# Changing a nanobody against Cas2

The target is the CRISPR-associated endoribonuclease Cas2 from Tepidiforma.

Target sequence: MDERWYAIAYDIPDNRRREALATWLEGWGERVQRSVFEFQLRPSEFARMLAGIRARIDPAVDQVRVYHLGARGYRSIEVPAGPPARPRPRWFIV

Starting nanobody, numbered sequentially along the chain: QVQLVESGGGLVQPGGSLRLSCAASGSTSRILSRGWYRQAPGKQRELVAHIIGGDEIDYADSVKGRFTISRDNAKNTVYLQMNSLKPEDTAVYYCNERKRRRSYYSSDDDDDADSWGQGTQVTVSS

Every verdict on binding is computed from a predicted structure of the interface, and nothing is measured.

## Round 1

What does I52->D + Y104->F do to the starting nanobody?

The predicted effect is negative, so the start remains the parent, the best design so far. Binder I52 in CDR2 rests against target W28 and E45, and aspartate would plausibly suit neither the aromatic ring nor the acid. Binder Y104 in CDR3 only grazes the target. The variant has no reliable pose to confirm either change as the cause.

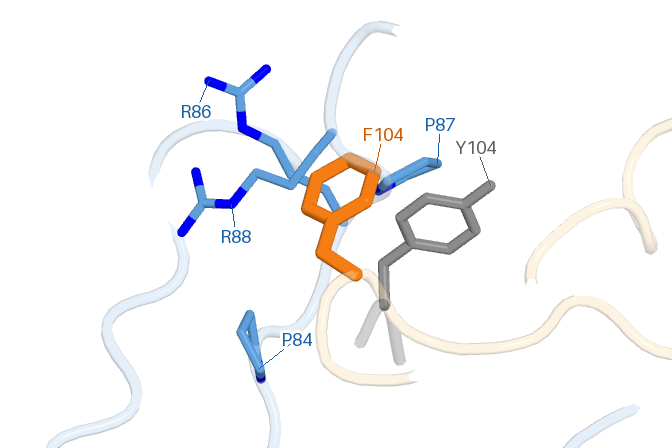
Y104->F is overlaid on the parent's pose, with the old side chain gray, the new one orange and target P84, R86, P87 and R88 blue. The close-ups each come from a single predicted structure, whose polar contacts are dashed; the discussion ignores those that don't recur across predictions.

## Round 2

How does G53->M + S103->D fare?

The pair has a negative predicted effect and is dropped. Binder G53 lies just beside target W24, G27 and W28, where methionine may not fit. Binder S103 brushes target E38, which could repel an aspartate. Both ideas are inferences, since the variant cannot be placed with confidence.

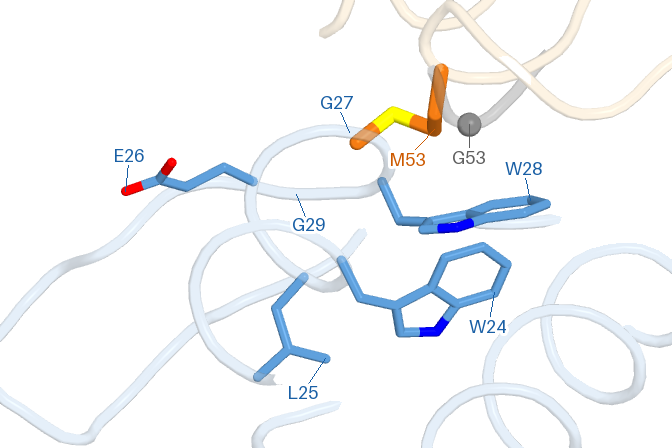
G53->M is overlaid on the parent's pose beside target W24, G27 and W28.

## Round 3

What follows from E56->D + R100->K?

The predicted effect is positive, and this becomes the parent. In CDR2, the shorter D56 keeps the salt bridge to target R48, which gains a hydrogen bond from the binder's I57 backbone and packing from its D58. In CDR3, K100 still lies along target W28, G29 and E30 and bonds to the E26 backbone, but loses arginine's bond to G29 and salt bridge to E30. A closer fit around R48 may outweigh those losses, though neither change is tested alone.

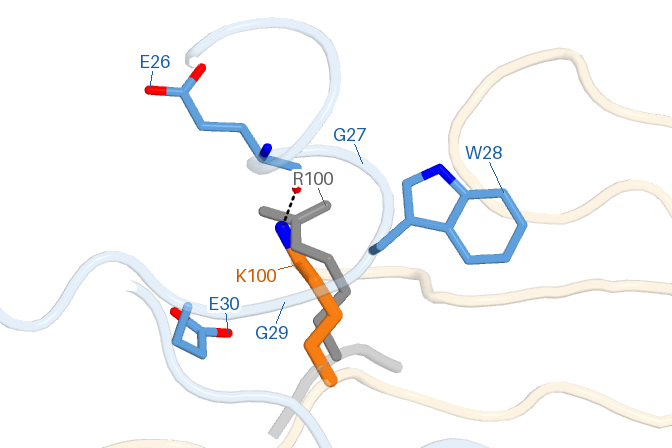
R100->K is shown with target E26, W28, G29 and E30.

## Round 4

How does R101->E + D109->Q compare with the parent?

Its predicted effect is strongly negative, and the parent stays. Binder R101 packs against target W5 and Q40 and hydrogen-bonds to Q40, while binder D109 has no steady contact. No dependable pose emerges, but reversing a charge near target E30 is the likelier cost.

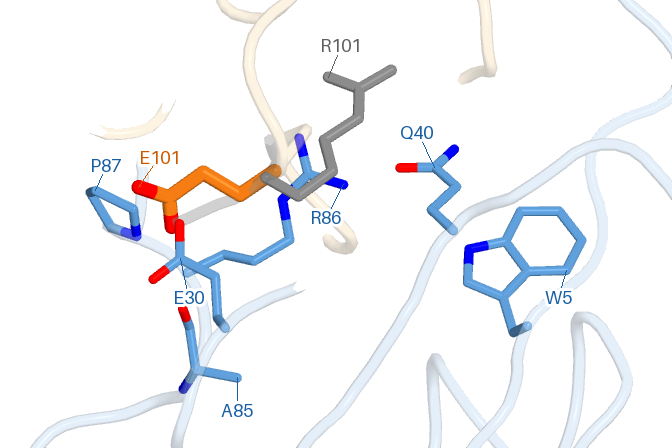
R101->E is shown with target W5, E30 and Q40.

## Round 5

What happens with G53->R + D111->Y?

A large negative effect is predicted, so neither is kept. Binder D111 in CDR3 has no lasting contact to lose, whereas arginine at 53 adds a long, charged side chain beside target W24, G27 and W28. Crowding is plausible, although the variant's pose is uncertain.

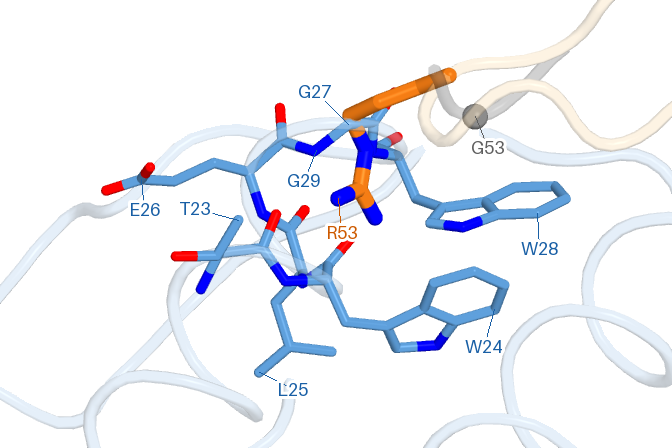
G53->R is overlaid on the parent's pose near target W24, G27 and W28.

## Round 6

Where does G54->Q + I57->Y leave the design?

The predicted effect is about neutral, and the parent is retained. Binder Q54 skims target G27 as glycine does, and binder Y57 keeps the hydrogen bond to target R48. That bond uses the binder's backbone, which may explain why a different side chain is tolerated.

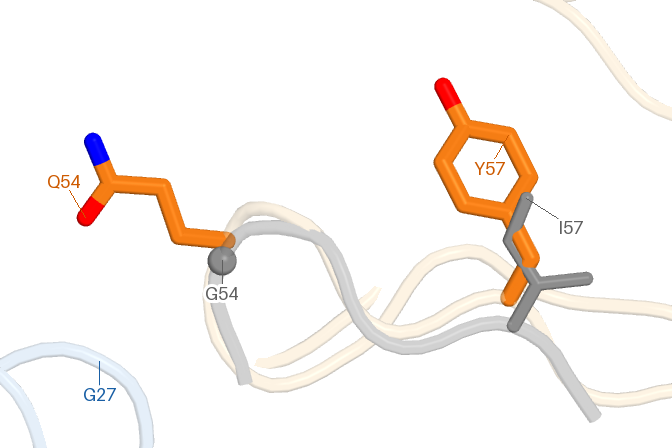
G54->Q + I57->Y is shown with target G27.

## Round 7

What comes of R101->K + R102->S?

Together they have a positive predicted effect and are carried forward. Binder K101 keeps its charge and its packing against target W5 and Q40, though the hydrogen bond goes. Where binder R102 only grazes target Y74 and R86, S102 packs against E30 and makes a backbone hydrogen bond to Y74. Binder Y104 also gains contact with target V79. The smaller serine may let CDR3 settle closer, but its share cannot be separated from lysine's.

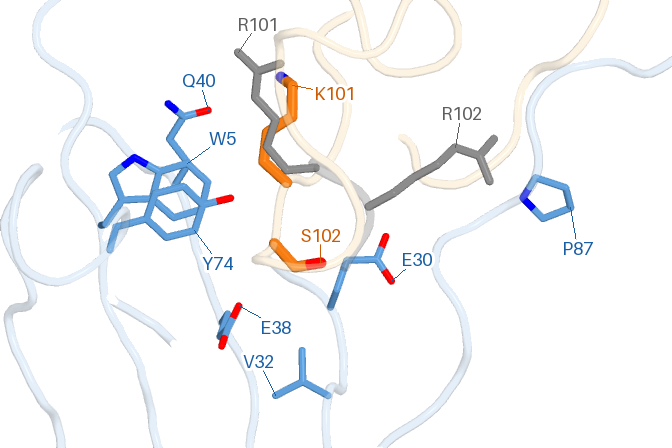
R101->K + R102->S is shown with target W5, E30, Q40 and Y74.

## Round 8

What is the result of D56->G + D58->N?

The predicted effect is negative, so both aspartates stay. In the parent, each forms a salt bridge with target R48. Binder G56 hardly reaches that arginine and loses packing against target W28, while binder N58 offers only a hydrogen bond. This suggests that R48 is better matched by negative charge.

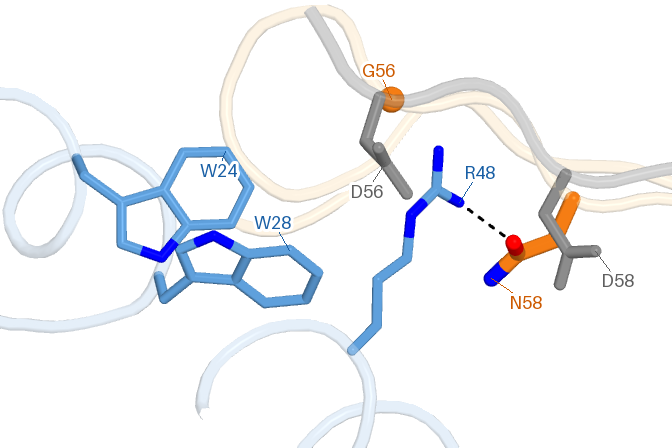
D56->G + D58->N is shown with target W24, W28 and R48.

## Round 9

How does the design respond to R98->Y + Y105->Q?

The pair is set aside with a strongly negative predicted effect. Binder R98 in CDR3 forms salt bridges with target E3 and E45, which tyrosine cannot replace. Binder Y105 lies against target E30, so that change could also contribute. There is no trustworthy pose to distinguish them.

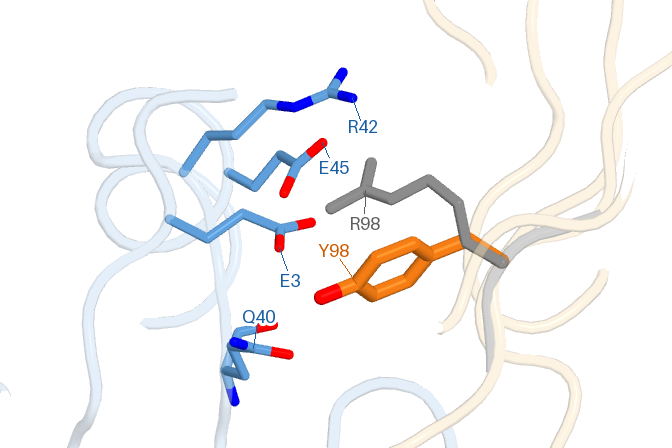
R98->Y is overlaid on the parent's pose among target E3, Q40, R42 and E45.

## Round 10

What does I52->N + G53->K do?

The predicted effect is large and negative, leaving the parent in place. Polar asparagine replaces the binder's hydrophobic contact with target W28, and lysine adds bulk beside target G27. Either could unseat CDR2, and the variant finds no convincing pose.

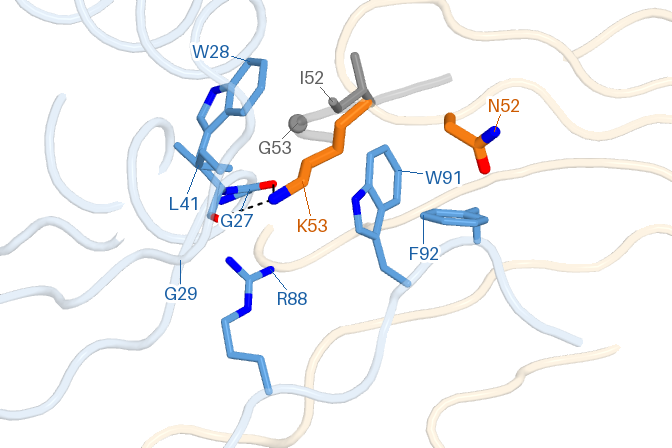
I52->N + G53->K is shown with target G27, W28, G29 and L41.

## Round 11

How does R98->Y + D111->G turn out?

It has a strongly negative predicted effect and is discarded. Binder D111 only brushes target R86 and P87, while R98 bridges target E3 and E45. The new pose is unresolved, but a second setback with tyrosine at 98, alongside a different partner, points toward the lost salt bridges.

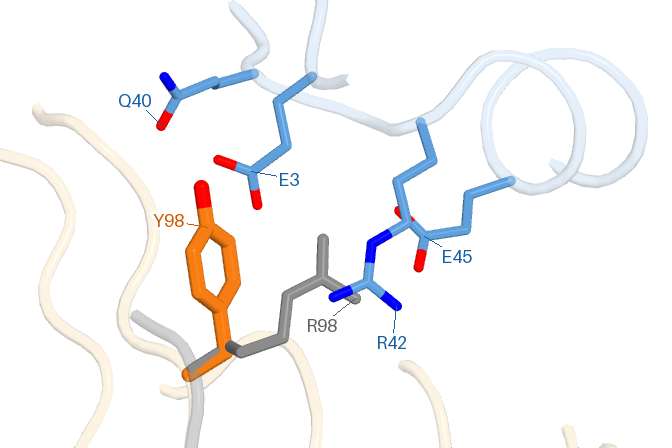
R98->Y is overlaid on the parent's pose near target E3, R42 and E45.

## Round 12

What follows from D109->Y + D112->S?

Essentially no effect is predicted, and the parent stands. Binder Y109 gains packing against target Y74 and R75, while S112 gives up a salt bridge to target R86. The binder also loses R98's bridge to target E3 and Y104's contact with target V79. Gains and losses may roughly cancel.

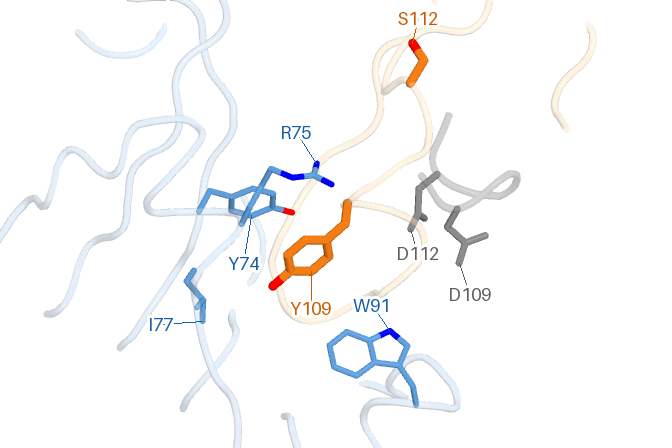
D109->Y + D112->S is shown near target Y74, R75 and I77, with the parent overlaid on the new pose.

## Round 13

What happens with G53->W + Y105->H?

The predicted effect is strongly negative, and neither is adopted. Binder W53 presses against target G27, and H105 hydrogen-bonds to target E30, where tyrosine packs in the parent. But the pose shifts, separating binder I52 from target E45, binder I57 from target R48 and binder K100 from target W28. The bulky tryptophan may win its contact by displacing its neighbours.

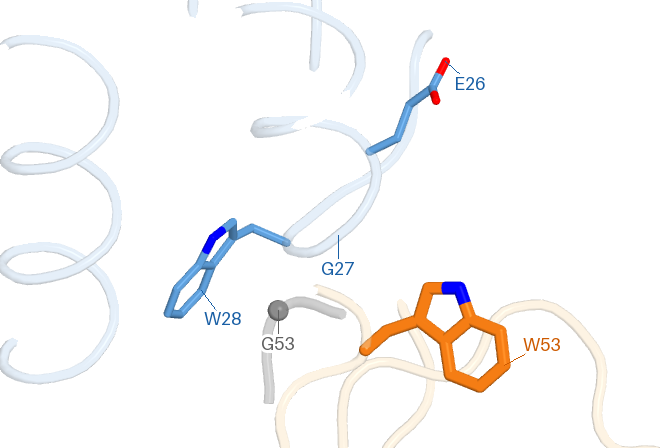
G53->W is shown with target E26, G27 and W28.

## Round 14

How does G54->A + S102->D fare?

A large negative predicted effect keeps the parent unchanged. Binder A54 gains packing against target W24. Binder D102 retains the backbone bond to target Y74 and adds a salt bridge to R86, but puts a negative charge next to target E30. That repulsion is the likelier cause, since position 54 tolerates glutamine in round 6, though alanine is not ruled out.

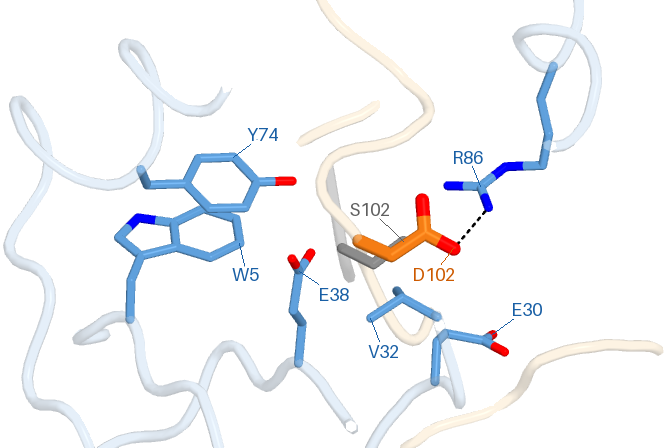
S102->D is shown with target E30, V32, Y74 and R86.

## Round 15

What comes of G53->Y + D111->Y?

The predicted effect is strongly negative, so the pair is dropped. Binder G53 makes only light contact with target W24, G27 and W28, as D111 does with target R86 and P87. No reliable pose is available, but the result fits the idea that position 53 has little room.

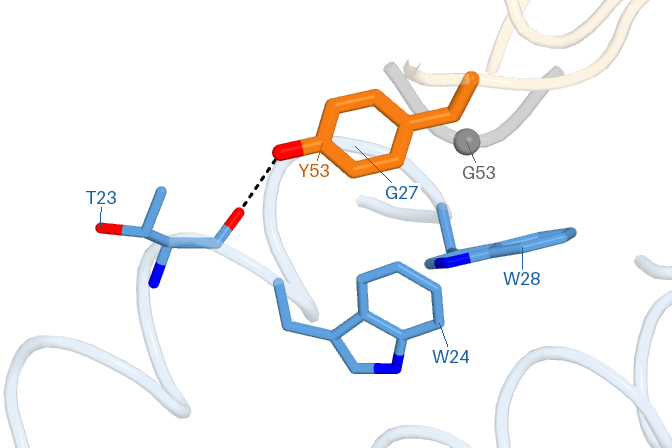
G53->Y is shown with target T23, W24, G27 and W28.

## Round 16

Where does Y105->S + S107->A leave the design?

It gives a new parent, with a positive predicted effect. Binder S105 only skims target E30, where tyrosine had packed, and binder S102 gains a hydrogen bond to that glutamate. Binder position 107 has no steady contact before or after. Removing the ring may free E30 to meet S102, although an indirect contribution from alanine is possible.

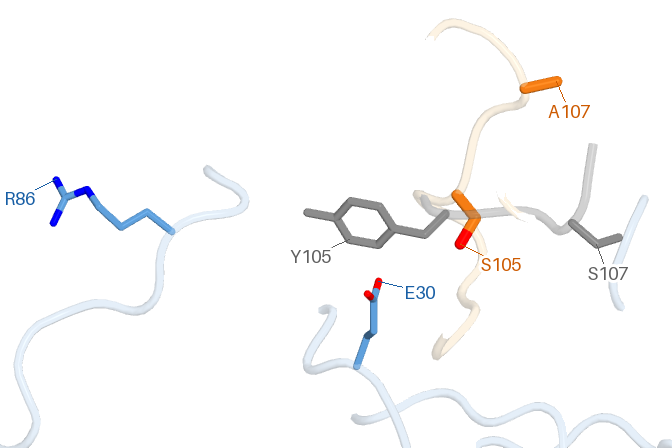
Y105->S + S107->A is shown with target E30 and R86.

## Round 17

What is the result of G54->V + R98->E?

The predicted effect is strongly negative, and the parent stays. Glutamate at binder position 98 would face target E3 and E45, probably turning attraction into repulsion. Valine at 54 could also strain CDR2 near target G27. With the pose uncertain, both explanations remain inferences.

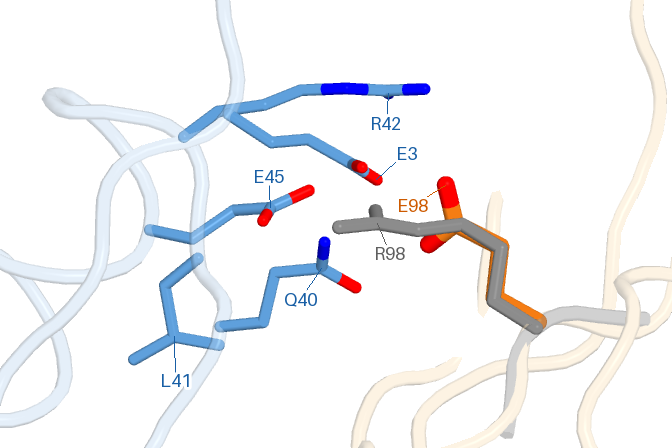
R98->E is overlaid on the parent's pose among target E3, R42 and E45.

## The final design and what the predictions favor

The best design comes from round 16 and carries E56->D + R100->K + R101->K + R102->S + Y105->S + S107->A. Relative to the start, the predicted effect is large and positive, and confidence in the modelled interface is moderate.

Final sequence: QVQLVESGGGLVQPGGSLRLSCAASGSTSRILSRGWYRQAPGKQRELVAHIIGGDDIDYADSVKGRFTISRDNAKNTVYLQMNSLKPEDTAVYYCNERKKKSSYSSADDDDDADSWGQGTQVTVSS

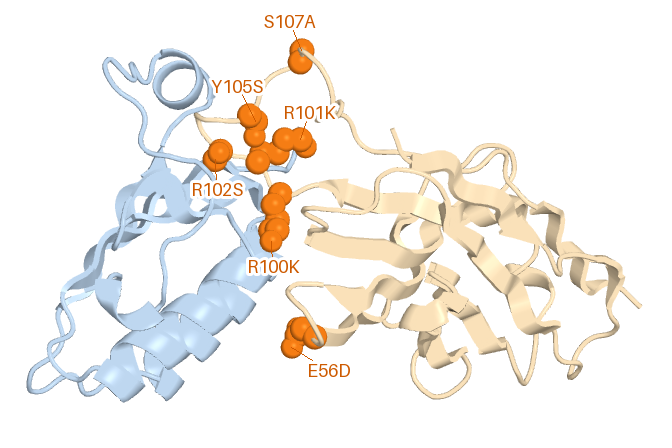
The final complex shows the target in pale blue and the binder in pale orange, with side chains that differ from the start as orange spheres.

Around target W28, the predictions favor hydrophobic packing from binder L32 and I52, with aspartates at 56 and 58 to meet target R48. They also favor keeping binder G53. Every larger residue tried there is unfavorable, though always alongside a second change.

In CDR3, they favor arginine at 98 for target E3 and E45, and lysines at 100 and 101, whose long chains lie against target W28 and W5 respectively. Small, neutral serines at binder positions 102 and 105 appear to suit the space around target E30. Binder S103 bonds to target E38 and Y74, and binder Y104 packs against target V32 and P83. Outside this loop, binder R30 pairs with target E30 and framework Y37 bonds to target R42, although these two positions, like L32, are never varied.

The predictions argue against bulk at binder position 53, polar replacements for I52, losing R98, removing both acids beside target R48, and adding acids at binder positions 101 to 103, close to target E30 and E38.